# Editing a nanobody against an AsnC/Lrp protein

The target is the transcription regulator AsnC/Lrp ligand binding domain-containing protein from Paracoccaceae.

Target sequence: MRCVFVQFRCQPGKTYNVANDIYDREVVSELYSTSGEYDLIAKIYIPEDADVGHWLTEKLFDIPGISRTLTTMTFRAF

Starting nanobody, numbered sequentially: QVQLQESGGGLVQAGGSLRLSCAASGTISSNDRMGWYRQAPGKEREFVAAIFGGGYTFYADSVKGRFTISRDNAKNTVYLQMNSLKPEDTAVYYCAVSKLGSGPRPQKKYWGQGTQVTVSS

Structure prediction before any mutation:
């Protein structure tokens, strides 16, 4: 499994709609509301053999109310 | 594992009220999301209401202002107060708990068996 972090910027007033839909997809390990440029951050484990961009689009990015995402790949845990 | 048992369903006249309860057993955190879904005959199961960790509530547009979700974390119980009931609210109501994930394990949703709500005109 490959660990990635995805930050979501949500349309005004849509953060809890998006969070609710993310919960229903049952694909993230952890989900938090955040301050700053983004409204949510998710910790996600993706199969090693999956295309990360395609996997995220198929599982999460079609959720209505998302205006922007930032995916952070990880390489090594310390 | 989580086991869920709904109660409080029944037959009620339009404009009436019902209060659903759902007791959860097993390992539940105050941060787990609890919620209600419903399924009418011939339709897909649809979201009704949820209460997140920290107490924030969220409702489907069709029930907003009429239904109120609440939880008692000490009893691991979620409630749905349904007021101003309409015949279109007739459905089997399901309780759900979405547990936080751990490491590679994703969030997982557990379902109750359902309780029938019938609203007569």
């Amino acid at each position: 499994m490959r660990c990635v972090f995805v930050q979501f910027r949500c349309q005004p007033g849509k953060t809890y709609n998006v969070a609710n839909d993310i919960y229903d997809r049952e694909v993230v390990s952890e989900l938090y509301s955040t301050s700053g440029e983004y409204d949510l951050i998710a910790k996600i484990y993706i199969p090693e053999d999956a295309d990360v961009g395609h996997w995220l689009t198929e599982k999460l990015f079609d959720i209505p109310g998302i205006s922007r995402t930032l995916t952070t790949m990880t390489f090594r845990a310390f | 594992q989580v086991q869920l048992q709904e109660s409080g369903g029944g037959l009620v006249q339009a404009g009436g009220s019902l209060r659903l309860s759902c007791a959860a057993s097993g390992t539940i955190s105050s941060n787990d999301r609890m919620g209600w879904y419903r399924q009418a005959p011939g339709k897909e199961r649809e979201f009704v209401a949820a209460i997140f960790g920290g107490g924030y509530t969220f409702y489907a547009d069709s029930v907003k202002g009429r239904f109120t979700i609440s939880r008692d974390n000490a009893k691991n119980t979620v409630y749905l107060q349904m007021n101003s009931l309409k015949p279109e609210d007739t459905a089997v109501y399901y309780c759900a708990v979405s547990k936080l994930g751990s490491g590679p394990r994703p969030q997982k949703k557990y379902w109750g068996q359902g309780t029938q709500v019938t609203v007569s005109s």

All structures here are computed, so every binding outcome is a prediction, not a measurement.

## Ser98Leu + Gly103Asn

Problem: In the binder's CDR3 loop, Ser98 touches target Tyr23, and Gly103's backbone hydrogen-bonds to target Ser29. Is this candidate expected to bind less well than the starting template?

Solution: Yes, it is expected to bind less well. No reliable pose emerges, and neither edit can be blamed alone.

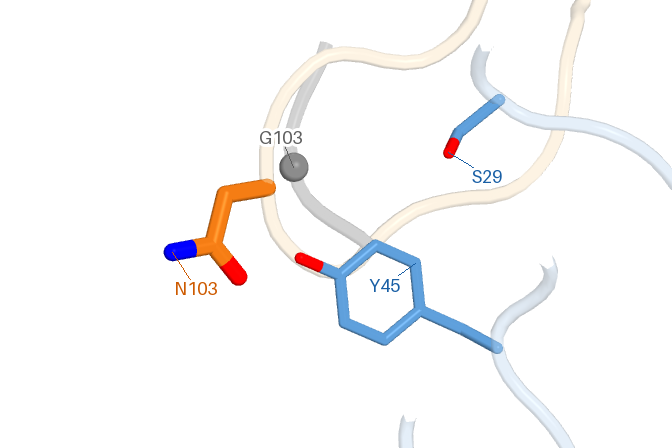
Gly103Asn near target Ser29 and Tyr45, with the old residue gray, the new orange and the target's blue. Each close-up shows one of several predicted models, with close polar atoms joined by dashes; the discussion ignores those that don't recur across predictions.

## Arg33Ile + Phe58Tyr + Gly103Glu

Problem: Arg33 in CDR1 contacts target Asn20, Tyr23 and Asp24; Phe58 in CDR2 touches target Asn17 and Asn20; Gly103 bonds to target Ser29. How would you rate these edits?

Solution: Harmful, most likely, with no dependable pose. Isoleucine cannot reproduce arginine's salt bridge to Asp24, which may contribute.

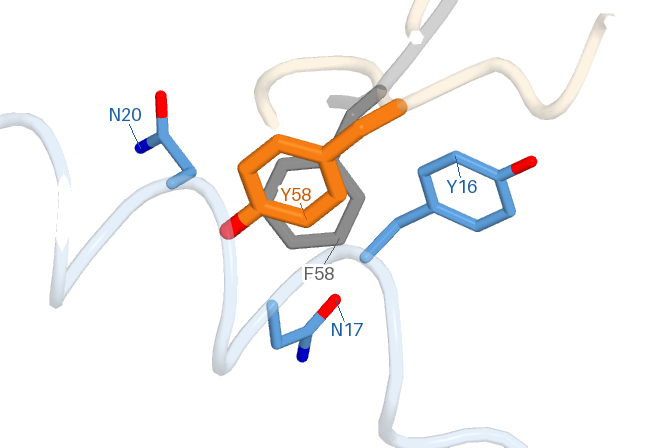
Phe58Tyr beside target Tyr16, Asn17 and Asn20.

## Arg33Lys + Phe52Arg + Ser102Gly

Problem: Arg33 pairs with target Asp24, CDR2's Phe52 covers target Tyr16, Ala19, Asn20 and Tyr23, and Ser102 grazes target Ser29. Is this candidate predicted to hold on more tightly?

Solution: Seemingly not; its predicted grip loosens and its placement is uncertain. A charge may fit poorly where phenylalanine covers the helix.

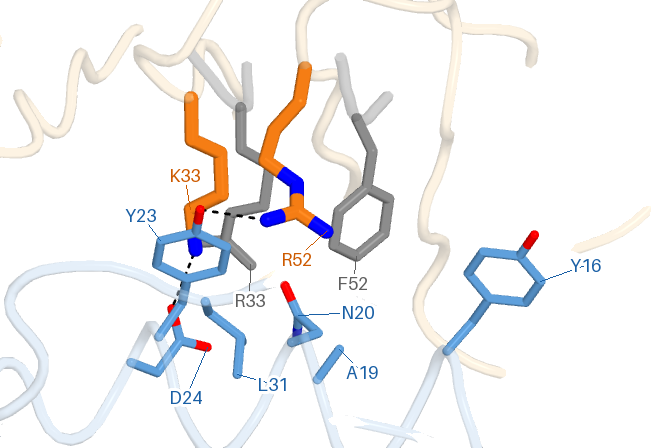
Phe52Arg and Arg33Lys near target Tyr16, Asn20, Tyr23 and Asp24.

## Phe58Leu

Problem: Phe58 rests against Asn17 and Asn20 on the target helix. Would you anticipate a drop in predicted binding with leucine?

Solution: No, better binding is predicted, and this becomes the template. Leucine keeps both contacts, so a smaller hydrophobic group apparently suffices. Binder Lys109 loses its packing against target Asp24.

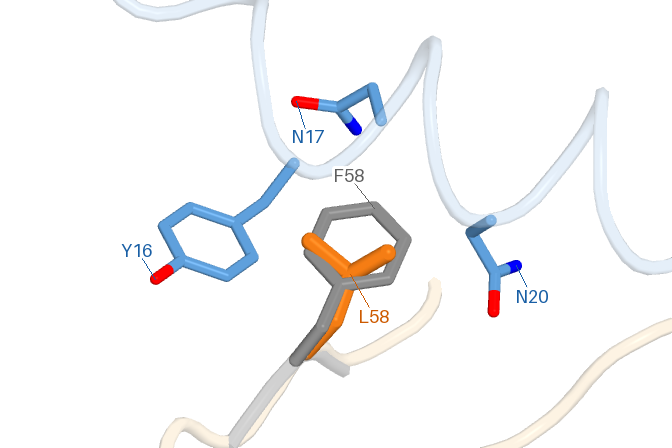
Phe58Leu beside target Tyr16, Asn17 and Asn20.

## Tyr56Gly + Ser98Thr

Problem: Tyr56 in CDR2 leans on target Tyr16, and Ser98 on target Tyr23. How does this pair rate?

Solution: Beneficial, most likely, and both edits carry forward. Gly56 only brushes Tyr16, while Thr98 stays against Tyr23. Threonine's extra methyl may improve the fit, but either edit could be responsible.

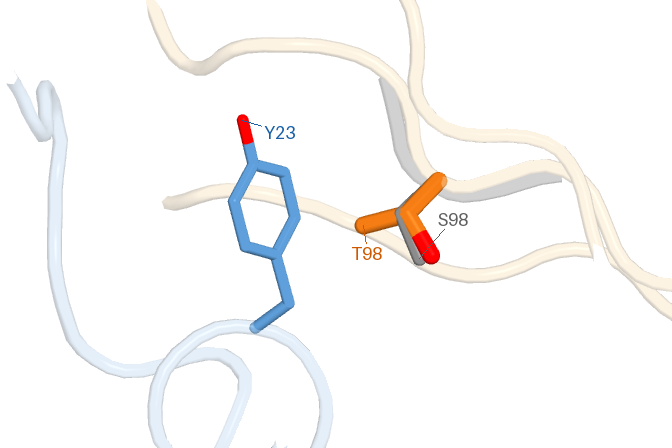
Ser98Thr beside target Tyr23.

## Arg33Asn + Thr98Leu

Problem: Arg33 bonds to target Asn20 and Asp24 and, like Thr98, touches target Tyr23. Does the modeled grip tighten?

Solution: Seemingly not; it is predicted to loosen greatly, with no trustworthy pose. Asparagine lacks arginine's reach and charge, and leucine may crowd Tyr23.

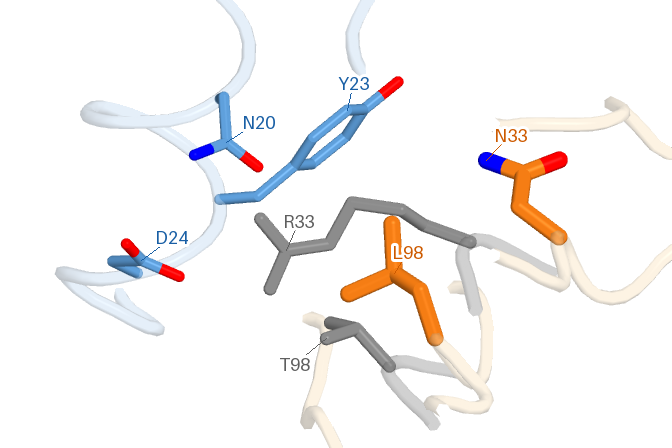
Arg33Asn and Thr98Leu near target Asn20, Tyr23 and Asp24.

## Phe52Trp + Leu58Ser + Pro106Thr

Problem: Phe52 and Leu58 both meet target Tyr16 and Asn20, while CDR3's Pro106 touches target Val27. Is this candidate expected to bind less well than the template?

Solution: Yes, it is expected to bind much less well, and the pose is unresolved. Enlarging one helix contact while making its neighbor small and polar could spoil their fit.

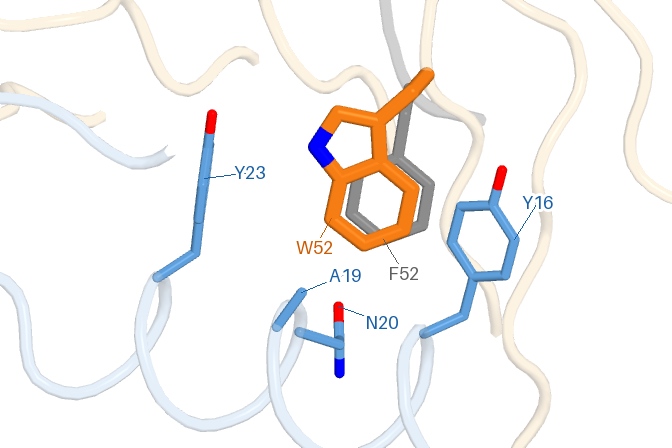
Phe52Trp beside target Tyr16, Ala19, Asn20 and Tyr23.

## Thr57Pro + Pro104Ser + Pro106Leu

Problem: Thr57 in CDR2 skims target Tyr16; Pro104 and Pro106 rest on target Tyr45 and Val27, respectively. How would you rate this candidate?

Solution: Harmful, most likely. Pro57 has no lasting contact, Ser104 keeps Tyr45, and Leu106 shifts to target Val28. CDR3 gains hydrogen bonds elsewhere, but its Lys109 loses one to target Glu26. Removing its prolines may leave the loop too flexible.

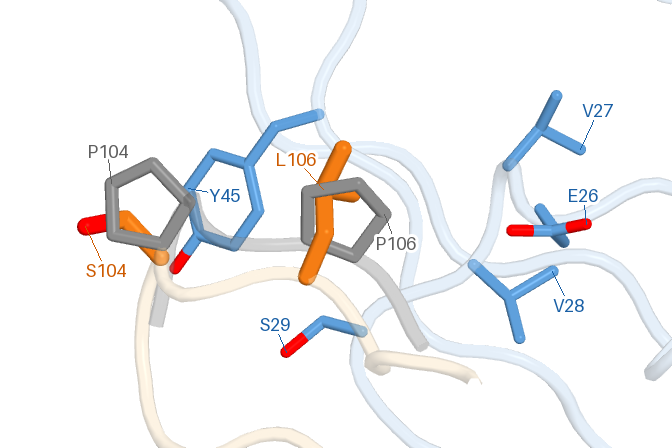
Pro106Leu and Pro104Ser near target Val27, Val28 and Tyr45.

## Arg33Tyr + Phe52Tyr + Gly56Asp

Problem: Arg33 pairs with target Asp24, Phe52 covers the target helix, and Gly56 grazes target Tyr16. Is the predicted hold tighter?

Solution: Seemingly not; the computed hold is far weaker, without a clear pose. The missing positive charge at 33 is one possible cause.

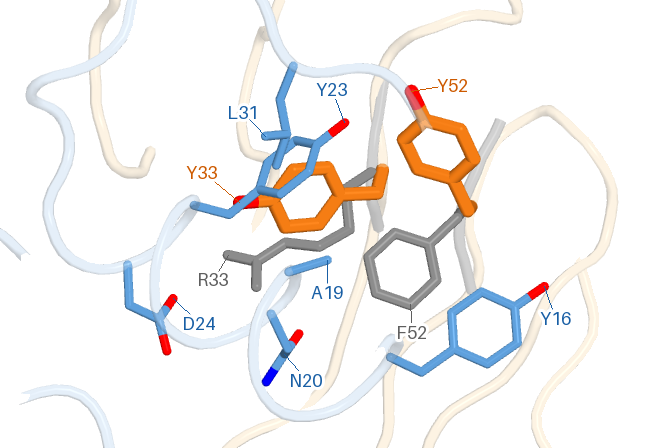
Phe52Tyr and Arg33Tyr, overlaid on the template's pose, near target Tyr16, Asn20, Tyr23 and Asp24.

## Thr98Leu

Problem: Thr98 sits against target Tyr23. Would you anticipate a drop in predicted binding from this edit alone?

Solution: Yes, predicted binding falls steeply. Leucine still touches Tyr23, so the contacts do not explain the drop. The space may suit only a small side chain.

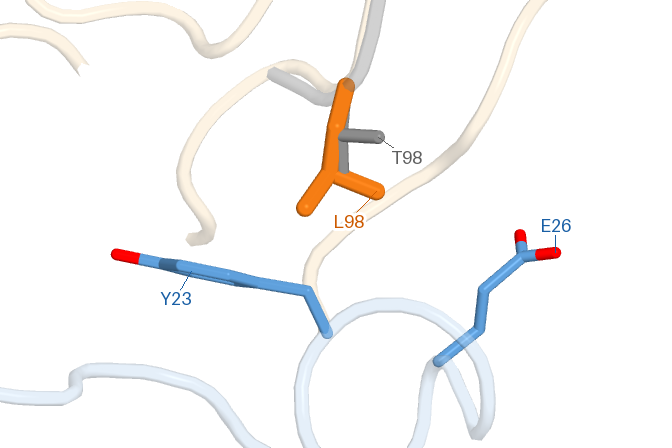
Thr98Leu beside target Tyr23 and Glu26.

## Leu58Gly

Problem: Leu58 lies against target Tyr16, Asn17 and Asn20. How does glycine rate here?

Solution: Very harmful, most likely, with no convincing pose. Although leucine improves on phenylalanine, removing the side chain altogether probably strips away needed packing.

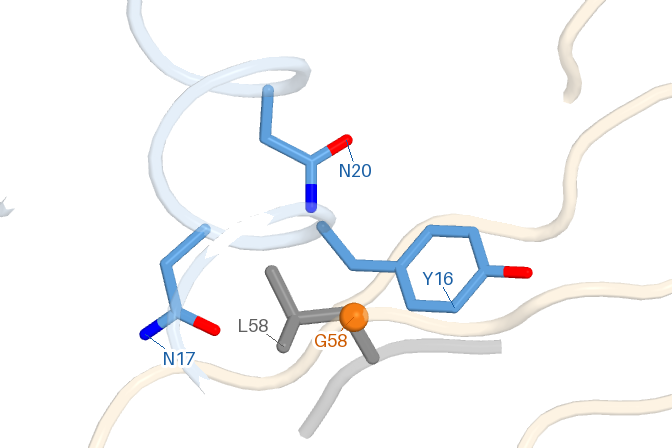
Leu58Gly beside target Tyr16, Asn17 and Asn20.

## Thr98Ser + Leu100Asn + Lys109Arg

Problem: In CDR3, Thr98 and Leu100 touch target Tyr23, while Lys109 salt-bridges to target Asp24 and bonds through its backbone to target Glu26. Is this candidate predicted to hold on more tightly?

Solution: Seemingly yes; the predicted gain is large, making it the template. Ser98 keeps Tyr23, while Asn100 touches target Glu30 and bonds to target Leu31's backbone. Arg109 retains both links and adds packing against Asp24, and binder Arg105 bonds to target Ser29. Arginine's broad charged group may suit this acidic patch, though its effect is not isolated.

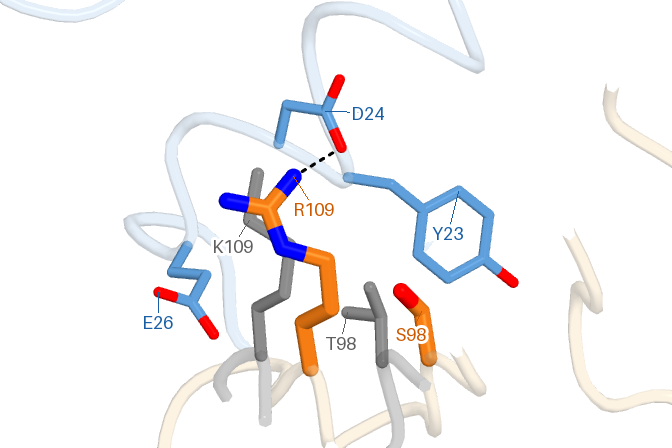
Lys109Arg and Thr98Ser near target Tyr23, Asp24 and Glu26.

## Ser98Thr + Asn100Leu + Gln107Asn

Problem: Ser98 touches target Tyr23, and Asn100 meets target Glu30 and Leu31. Gln107 contacts target Tyr23 and Val28, pairing backbones with the latter. Is this candidate expected to bind less well?

Solution: No, better binding is expected, and this becomes the template. Thr98 and Leu100 both touch Tyr23, while binder Arg105 loses its bond to target Ser29. Asn107 keeps the backbone pairing and adds hydrogen bonds to the target backbone at Tyr23, Val27 and Val28. Its shorter amide may fit better, though the reversions could contribute.

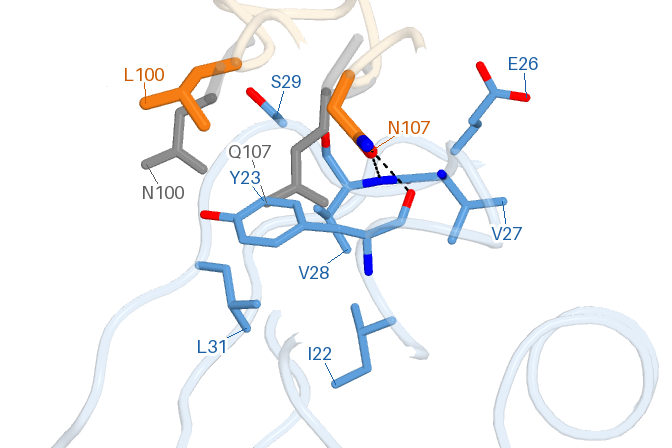
Gln107Asn and Asn100Leu near target Tyr23, Val27, Val28 and Leu31.

## Pro106Leu

Problem: Pro106 rests on Val27 in the target's loop. How would you rate leucine here?

Solution: Very harmful, most likely. Leucine touches target Val27 and Val28, and binder Arg105 regains its bond, but binder Asn107 loses its bond to Val27. Proline's rigidity may position its neighbor, which could matter more than added contact.

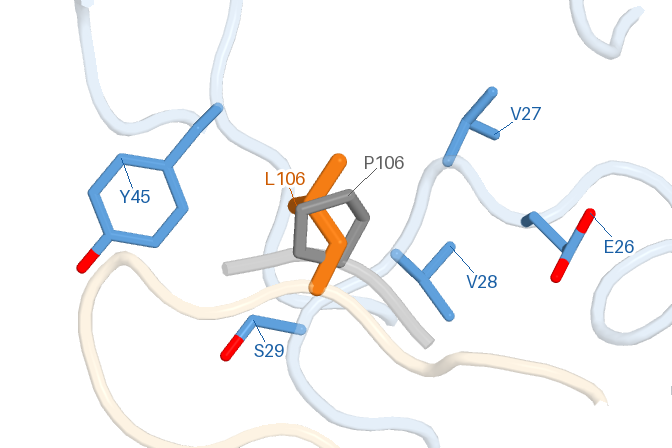
Pro106Leu near target Glu26, Val27 and Val28.

## Phe52Asn + Leu58Tyr + Pro106Phe

Problem: Phe52 and Leu58 cover the helix around target Asn20, and Pro106 meets target Val27. Does the predicted grip tighten?

Solution: Seemingly not; the modeled grip is far looser, with no settled pose. Both helix packing and loop shape may suffer.

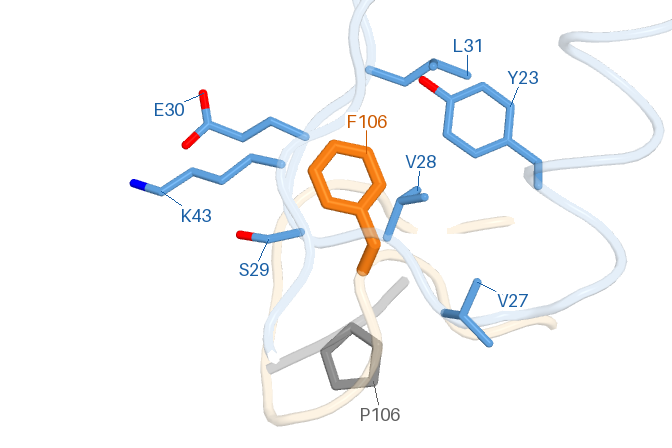
Pro106Phe, overlaid on the template's pose, near target Val27, Val28 and Ser29.

## Arg33Thr + Gly101Lys + Pro104Tyr

Problem: Arg33 pairs with target Asp24, Gly101 brushes target Val28 and Ser29, and Pro104 meets target Tyr45. Would you anticipate a drop in predicted binding?

Solution: Yes, predicted binding is far weaker, and placement is unreliable. Losing the salt bridge or adding bulk to CDR3 could account for it.

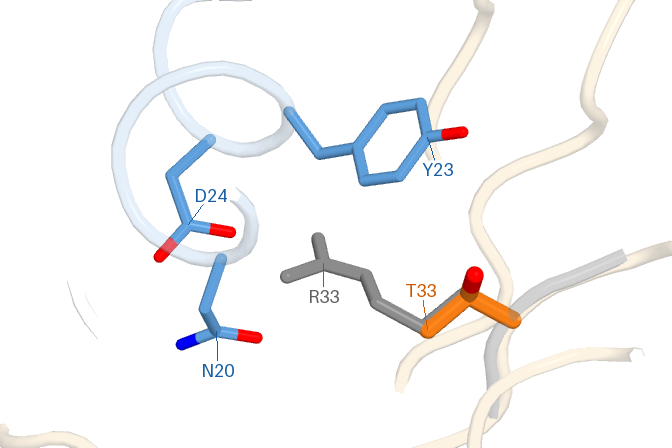
Arg33Thr, overlaid on the template's pose, near target Asn20, Tyr23 and Asp24.

## Gly103Lys + Pro106Asn

Problem: Gly103's backbone bonds to target Ser29, and Pro106 touches target Val27. How do these edits rate?

Solution: Very harmful, most likely, with no credible pose. Glycine permits unusual backbone angles and proline restricts them, so replacing both may reshape the loop.

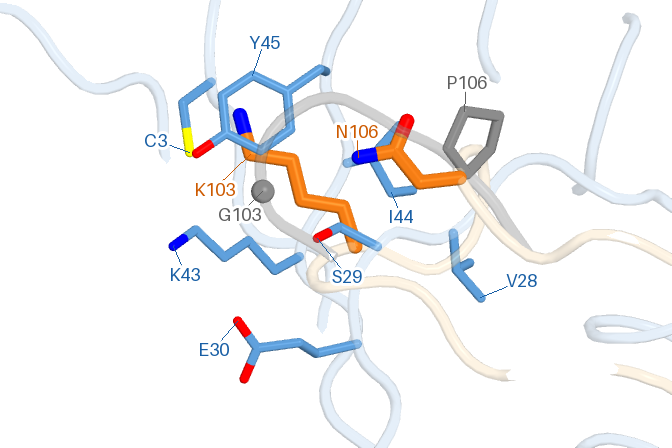
Pro106Asn and Gly103Lys, overlaid on the template's pose, near target Val28, Ser29 and Tyr45.

## Gly56Ile + Asn107Ile

Problem: Gly56 hardly reaches target Tyr16, while Asn107 bonds to the target backbone at Tyr23, Val27 and Val28. Is the computed hold tighter?

Solution: Seemingly not; it is predicted to weaken sharply, although Ile56 meets Tyr16 and binder Arg109 gains a salt bridge to target Glu26. Ile107 touches Tyr23 and still pairs backbones with Val28, but its side chain cannot hydrogen-bond, a plausible cause.

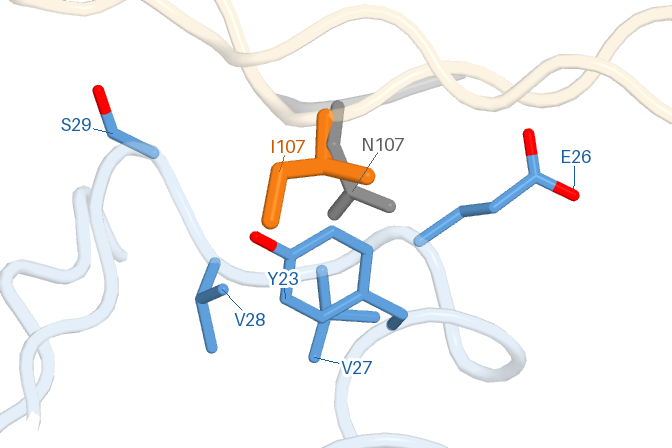
Asn107Ile near target Tyr23, Val27 and Val28.

## What this target wants

The best design carries Tyr56Gly + Phe58Leu + Ser98Thr + Gln107Asn + Lys109Arg and is predicted to bind far better than the start.

Final sequence: QVQLQESGGGLVQAGGSLRLSCAASGTISSNDRMGWYRQAPGKEREFVAAIFGGGGTLYADSVKGRFTISRDNAKNTVYLQMNSLKPEDTAVYYCAVTKLGSGPRPNKRYWGQGTQVTVSS

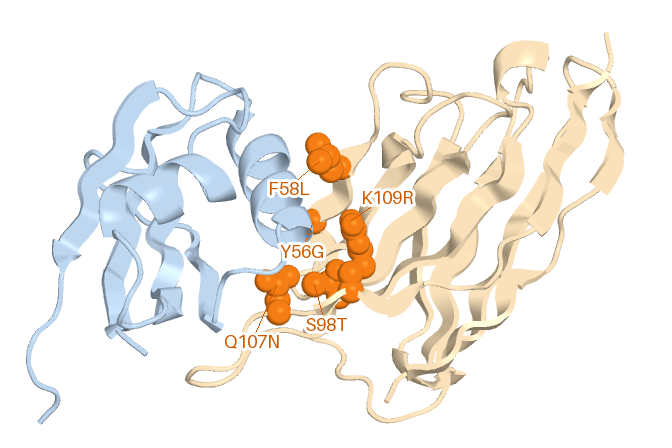
The final complex, with the target pale blue, the binder pale orange and changed side chains as orange spheres.

Along the target helix, the predictions favor hydrophobic cover from binder Phe52 and Leu58, with a small threonine or serine at 98 against target Tyr23. They favor arginines at binder 33 and 109 around target Asp24, although positions 33, 52 and 109 change only alongside others.

Along the target's loop and strands, they favor a short amide at binder 107 to bond with the backbone, in a CDR3 that keeps Gly103, Pro104 and Pro106. Of these, only Pro106 is tested alone.

The clearest things to avoid, by these predictions, are leucine at 98 or 106 and glycine at 58. Every candidate that replaces Arg33 or Phe52 also fares worse.